The target is an anti-sigma factor antagonist from Chlamydiota.

Target sequence: MGVGLRIELEEVEQRVILRIDGRIDAASAPILDRKINSLIDEQHTHLILDFTRTDYLSSAGMRVLLSAIKKLKPQKGGVVLFGASEEVLEVIRMAGFDKIFRIYSSEKEALQHQSPSK

Starting minibinder sequence: SDRSTQIPLDTLLESLQELKRLIEASGGKRKRELKRKFNQLLAIFKAIGSEAEEHDPPAAKKYKRDKKIVKPLQ

Predicted complex (target, then binder):
Amino acid sequence: MGVGLRIELEEVEQRVILRIDGRIDAASAPILDRKINSLIDEQHTHLILDFTRTDYLSSAGMRVLLSAIKKLKPQKGGVVLFGASEEVLEVIRMAGFDKIFRIYSSEKEALQHQSPSK
Amino acid sequence: SDRSTQIPLDTLLESLQELKRLIEASGGKRKRELKRKFNQLLAIFKAIGSEAEEHDPPAAKKYKRDKKIVKPLQ
Repeated sequence: MGVGLRIELEEVEQRVILRIDGRIDAASAPILDRKINSLIDEQHTHLILDFTRTDYLSSAGMRVLLSAIKKLKPQKGGVVLFGASEEVLEVIRMAGFDKIFRIYSSEKEALQHQSPSK
Repeated sequence: SDRSTQIPLDTLLESLQELKRLIEASGGKRKRELKRKFNQLLAIFKAIGSEAEEHDPPAAKKYKRDKKIVKPLQ
């Protein structure tokens, strides 16, 4: 089903990056949720989300991110993102999510602060 | 180690209250833009609050109290 969201997984320097293209809204958020849960089931504890091409982040998307963070916390893992637009960052900051996951400006910075994937 | 994931309801509440204040002080196109942001953030507040009600009793109590403070726009 085409819902305006594509997610590609890429390994860079032994880290897995979720490259997100499109809108994360009520219709597409389950796609992100399923991909994240698949990676958690494969024992990836540190998820890097590339928001460079992310056009929109809805309340449903925020719920998916919160769920992922809660699942990864017992494993000393977490979620980080990079490349978000100023519009998306404004929503994240106003919601206070910048206090529960790390936000980087670039892929390089995100990779410097994350452990290699399994 | 076990770090608790904090539900950011305080930040959400503060942002909603500030947007409401700005909306009251604005007009025209600016007011419509601010109302759109308020509604977007309110949807996030409700989604986070609903999650807390099932999984985080302290945050759920706070959400129920804070929800009374934040009303939908007219």

All structures, and all verdicts on whether binding rises, falls or holds, are computed rather than measured.

## Mutant 1

Problem: How should the binder mutant p.Ile48Asn rank against the starting design?

Solution: Far below it in predicted binding. Ile48, in the binder's second helix, rests against target Phe97, whereas the mutant has no reliably modelled complex. A polar amide is probably a poor substitute for hydrocarbon beside that aromatic ring. The starting design remains the running best.

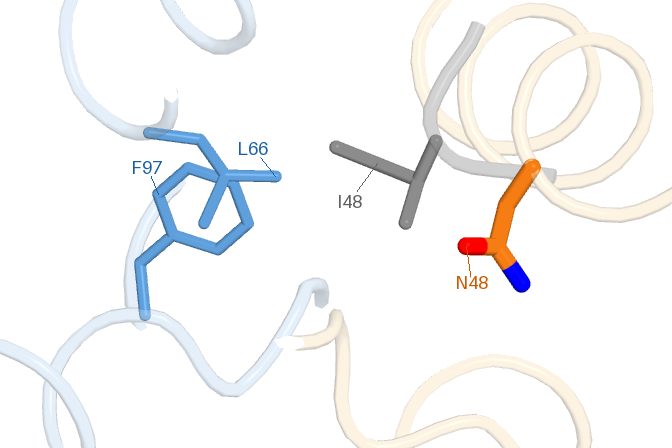
The p.Ile48Asn site, with the old side chain gray, the new one orange, and target Leu66 and Phe97 blue. Dashes in these pictures mark polar contacts in a single prediction; the discussion ignores those that don't recur across predictions.

## Mutant 2

Problem: What is the expected affinity change for p.Ala47Gly?

Solution: A large decrease. Ala47, in the binder's second helix, only grazes target Arg63, yet with glycine the binder cannot be placed with confidence. So faint a contact hardly explains the loss; glycine's flexibility may weaken the helix.

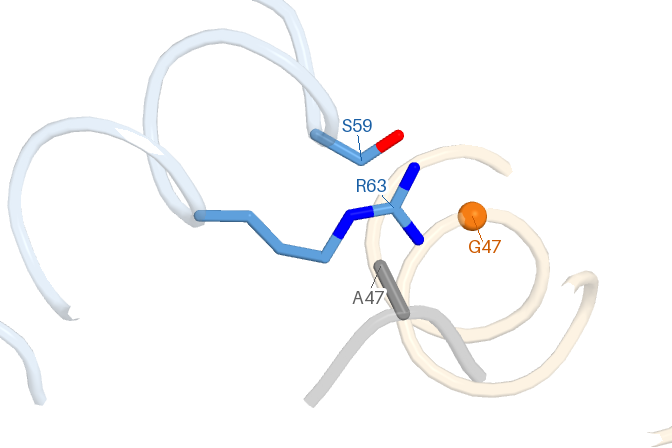
The p.Ala47Gly site with target Ser59 and Arg63.

## Mutant 3

Problem: Is p.Leu12Lys worth making?

Solution: Probably not; binding is predicted to fall. Leu12, in the binder's first helix, sits against target Ala95, and no dependable arrangement emerges with lysine. Alanine's methyl group offers a charge nothing to pair with, which may explain the preference for leucine.

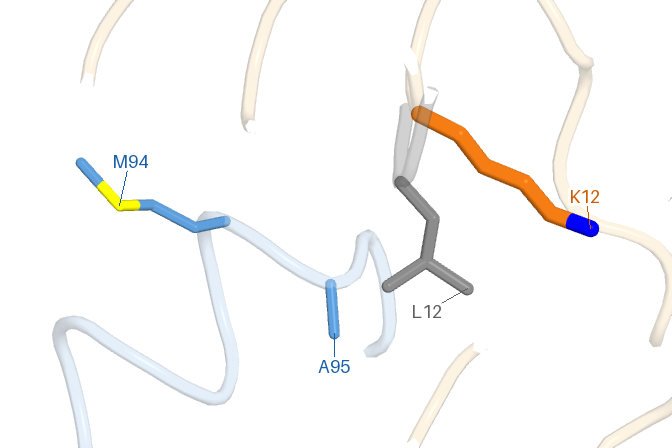
The p.Leu12Lys site with target Met94 and Ala95.

## Mutant 4

Problem: Is p.Leu12Tyr worse at binding than the running best?

Solution: Yes, it is predicted to be much worse. The contact between binder Leu12 and target Ala95 gives way to an uncertain complex. Since lysine also fares poorly, the site seems to prefer a moderately sized nonpolar side chain without a polar tip.

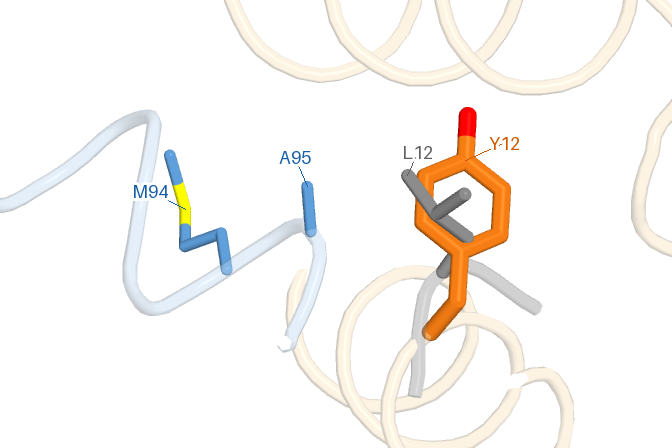
The p.Leu12Tyr site with target Met94 and Ala95.

## Mutant 5

Problem: Does p.Ile48Glu do anything to binding?

Solution: Yes, it greatly weakens predicted binding. Binder Ile48 leans on target Phe97, while the glutamate version finds no convincing fit. Burying a carboxylate there would probably strip away its water without compensation, echoing the result with asparagine.

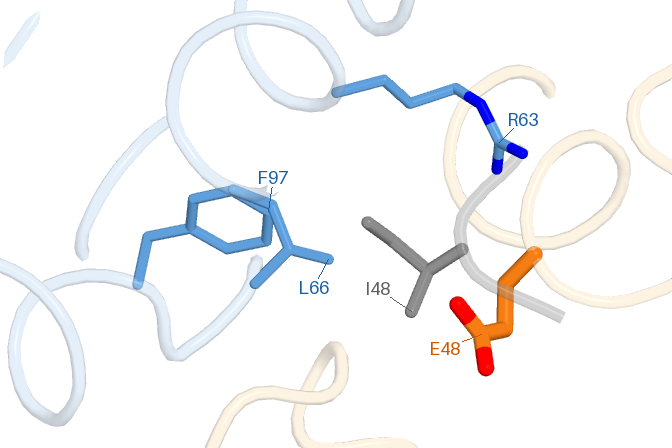
The p.Ile48Glu site with target Arg63, Leu66 and Phe97.

## Mutant 6

Problem: Where should p.Ser15Asp rank against the running best?

Solution: Far below it in computed binding. Ser15, in the binder's first helix, touches target Met94 and hydrogen-bonds to its backbone. With aspartate, the binder's placement is unresolved. Serine's hydroxyl can donate a hydrogen bond and the larger, charged aspartate cannot, a plausible reason for the drop.

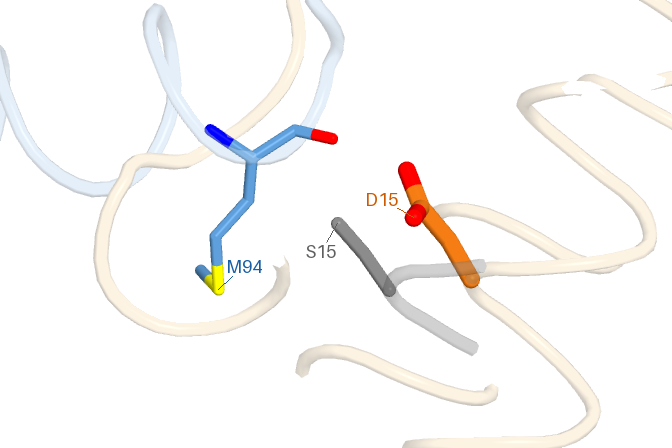
The p.Ser15Asp mutant overlaid on the earlier design's pose, with target Met94.

## Mutant 7

Problem: What affinity change is expected from p.Leu41Glu?

Solution: A steep predicted decrease. Leu41, in the binder's second helix, covers target Met94 and Ala95, and the mutant yields no trustworthy complex. These nonpolar side chains likely suit leucine much better than a negative charge.

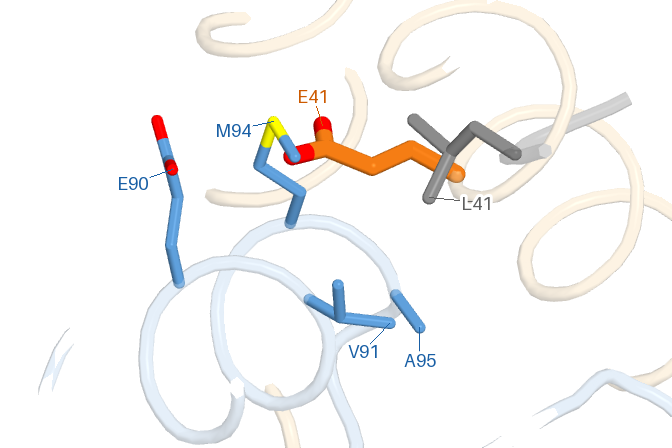
The p.Leu41Glu mutant overlaid on the earlier design's pose, with target Glu90, Val91, Met94 and Ala95.

## Mutant 8

Problem: Is p.Ala25Lys worth making?

Solution: Probably, yes; a large gain in binding is predicted. Position 25, in the binder's first helix, makes no lasting target contact as either alanine or lysine. Elsewhere, binder Glu54 gains a salt bridge to target Arg63. The effect appears indirect, and the contacts do not reveal how lysine brings it about. This mutant becomes the running best, so Lys25 is carried forward.

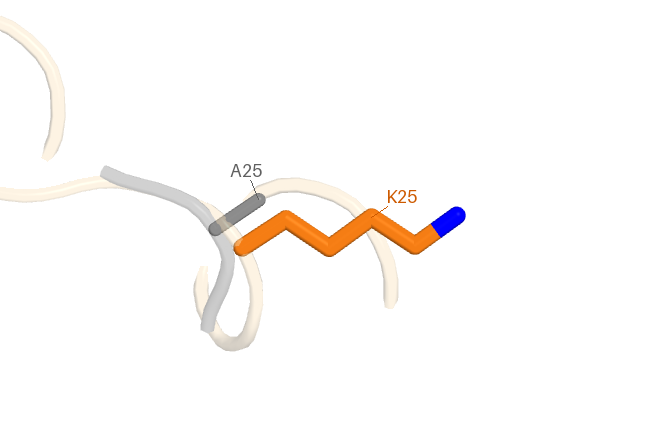
The p.Ala25Lys site, with no target residue near enough to draw.

## Mutant 9

Problem: With binder Lys25 in place, is p.Ile48Glu worse at binding than the running best?

Solution: Yes, far worse in the prediction. Binder Ile48 now touches both Leu66 and Phe97 of the target, and glutamate again leaves the complex ill defined. The gain from Lys25 apparently cannot offset a charge facing this hydrophobic patch.

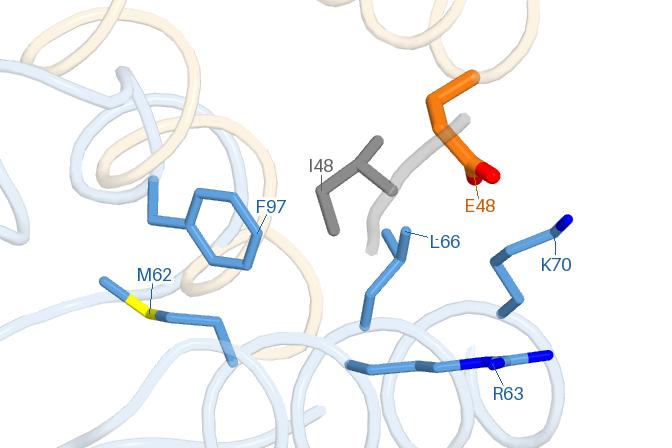
The p.Ile48Glu mutant overlaid on the earlier design's pose, with target Met62, Arg63, Leu66, Lys70 and Phe97.

## Mutant 10

Problem: Does p.His55Tyr affect binding?

Solution: Yes, it sharply weakens modelled binding. His55, in the binder's second helix, just brushes target Lys70, and tyrosine holds no steady contact. Binder Gln40 gains a hydrogen bond to the backbone of target Leu57, but binder Ile7 leaves target Leu66 and binder Glu54 loses its salt bridge to target Arg63. These scattered changes suggest that the larger ring shifts how the binder sits.

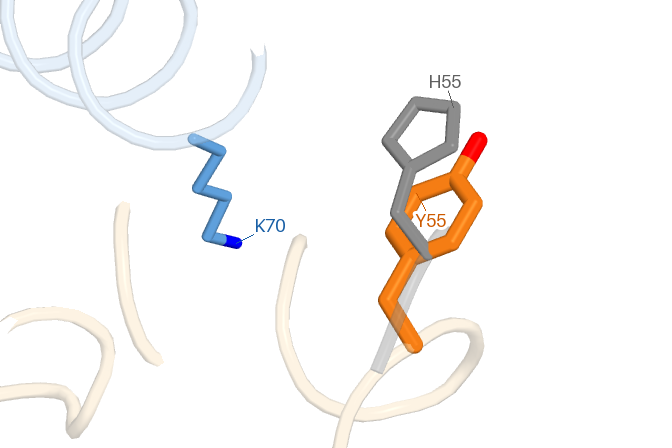
The p.His55Tyr site with target Lys70.

## Mutant 11

Problem: With binder Lys25 in place, how should p.Leu12Tyr rank against the running best?

Solution: Far below it in predicted binding. Binder Leu12 still meets target Ala95, and tyrosine once more gives no reliable fit. The same result in both backgrounds suggests a local mismatch, perhaps a ring too bulky for the space.

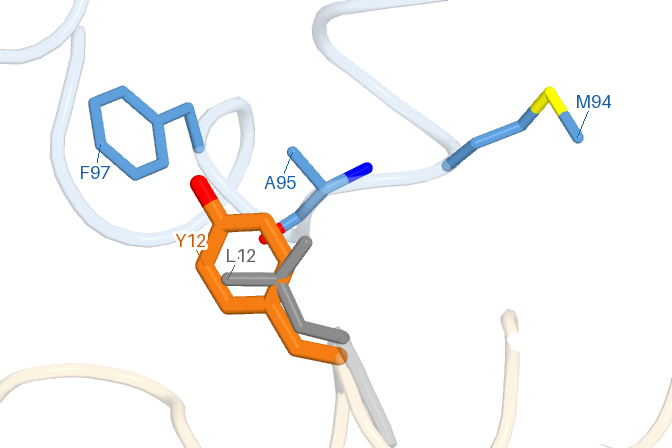
The p.Leu12Tyr site with target Met94, Ala95 and Phe97.

## Mutant 12

Problem: What is the expected affinity change for p.Glu51Tyr?

Solution: A large predicted increase. Glu51, in the binder's second helix, lies against target Arg63 and Leu66 and forms a salt bridge with that arginine. Tyrosine gives up the bridge but keeps both neighbours and reaches target Ser67 and Lys70. Binder Ile7 also meets target Lys70, and binder Ser50 gains a hydrogen bond to target Arg63. The ring's broader coverage of the target helix probably outweighs the lost charge pair. Tyr51 joins Lys25 in the running best.

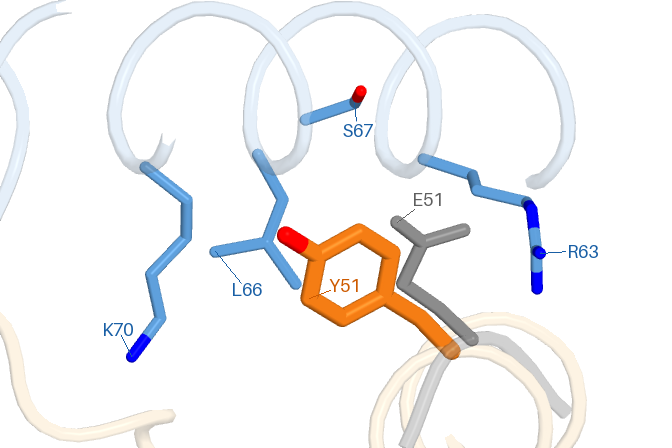
The p.Glu51Tyr site with target Arg63, Leu66, Ser67 and Lys70.

## Mutant 13

Problem: Is p.Gln40Leu worth making?

Solution: Not for binding; little change is expected. Gln40, in the binder's second helix, touches target Val91. Leucine keeps that contact and adds target Ser58, while binder Lys37 parts from target Met94. The gain and loss may cancel, and the running best keeps Gln40.

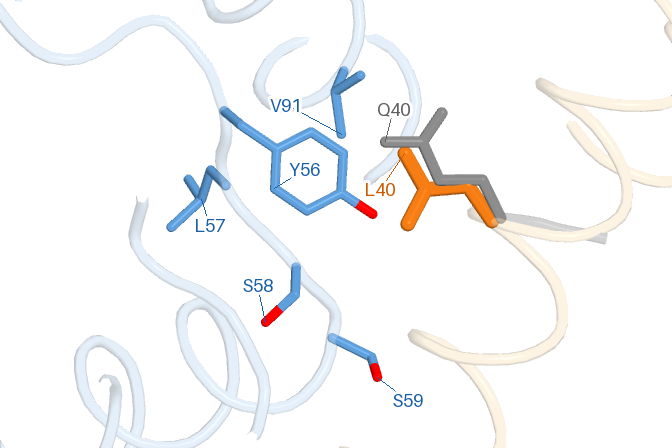
The p.Gln40Leu site with target Tyr56, Leu57, Ser58, Ser59 and Val91.

## Mutant 14

Problem: Is p.Ile44Leu worse at binding than the running best?

Solution: Yes, it is computed to be worse. Either side chain at this position in the binder's second helix contacts target Ser59 and Met62, but in the mutant binder Leu41 loses touch with target Ala95. The two isomers differ in branching, so shape seems to matter here as well as hydrophobicity.

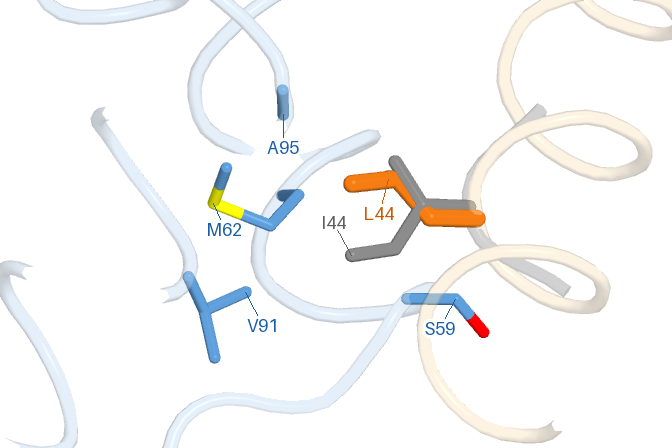
The p.Ile44Leu site with target Ser59, Met62, Val91 and Ala95.

## Mutant 15

Problem: Does p.Pro8Val do anything to binding?

Solution: Yes, it strengthens predicted binding. Pro8, in the binder's first helix, lies against target Gly96 and Phe97, while valine meets Phe97 and Ile100. Binder Asp2 gains a salt bridge to target Lys70, and binder Ser4 and Thr5 settle against target Ile100 and Leu66, respectively. In exchange, binder Ile7 leaves target Leu66 and Lys70, and binder Leu41 leaves target Ala95. Valine supplies the backbone NH that proline lacks, which may let the start of the helix reseat on this largely nonpolar surface. Val8 is carried forward.

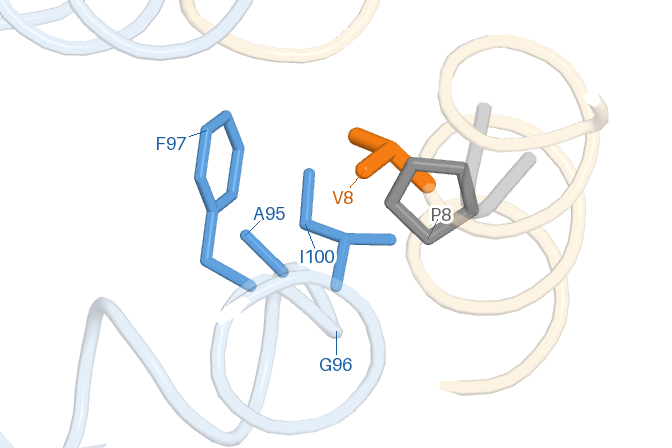
The p.Pro8Val site with target Ala95, Gly96, Phe97 and Ile100.

## Mutant 16

Problem: Where should p.Lys37Tyr rank against the running best?

Solution: About level with it in predicted binding. Lys37, in the binder's second helix, forms a salt bridge with target Glu90 and touches target Met94. Tyrosine instead lies across target Glu90, Val91 and Met94, while binder Leu19 loses its contact with that methionine. The added packing may only repay these losses, and Lys37 stays.

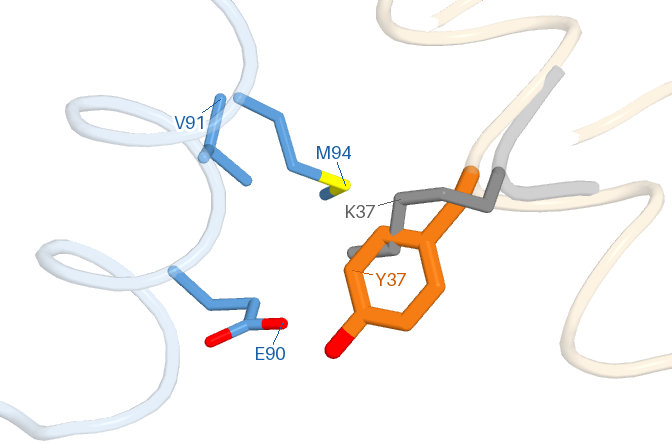
The p.Lys37Tyr site with target Glu90, Val91 and Met94.

## The overall best

The best design carries p.Pro8Val/p.Ala25Lys/p.Glu51Tyr. It is predicted to bind far better than the starting design, with a confidently modelled interface.

Final sequence: SDRSTQIVLDTLLESLQELKRLIEKSGGKRKRELKRKFNQLLAIFKAIGSYAEEHDPPAAKKYKRDKKIVKPLQ

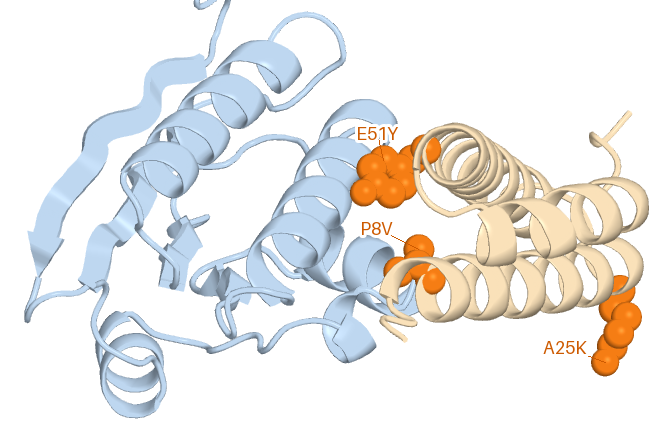
The whole final complex, with the target pale blue, the binder pale orange, and side chains that differ from the start as orange spheres.

The predictions favor an aliphatic core on the binder: Val8 against target Phe97 and Ile100, Leu12 against Ala95, Leu41 against Met94, Ile44 against Ser59 and Met62, and Ile48 against Arg63 and Leu66. They also favor the small hydroxyl of binder Ser15 at the backbone of target Met94, and the broad ring of binder Tyr51 along the target helix from Arg63 to Lys70.

Around this core, binder Asp2, Glu54 and Asp56 pair with the target's basic patch of Arg63, Lys70 and Lys73, although no mutant tests them directly. Binder Lys25 is favored without a steady target contact, while binder positions 37 and 40 tolerate tyrosine and leucine, respectively.

On the binder, the predictions argue against polar or charged replacements at 12, 41 and 48, tyrosine at 12 or 55, aspartate at 15, glycine at 47, and even the change in branching from isoleucine to leucine at 44.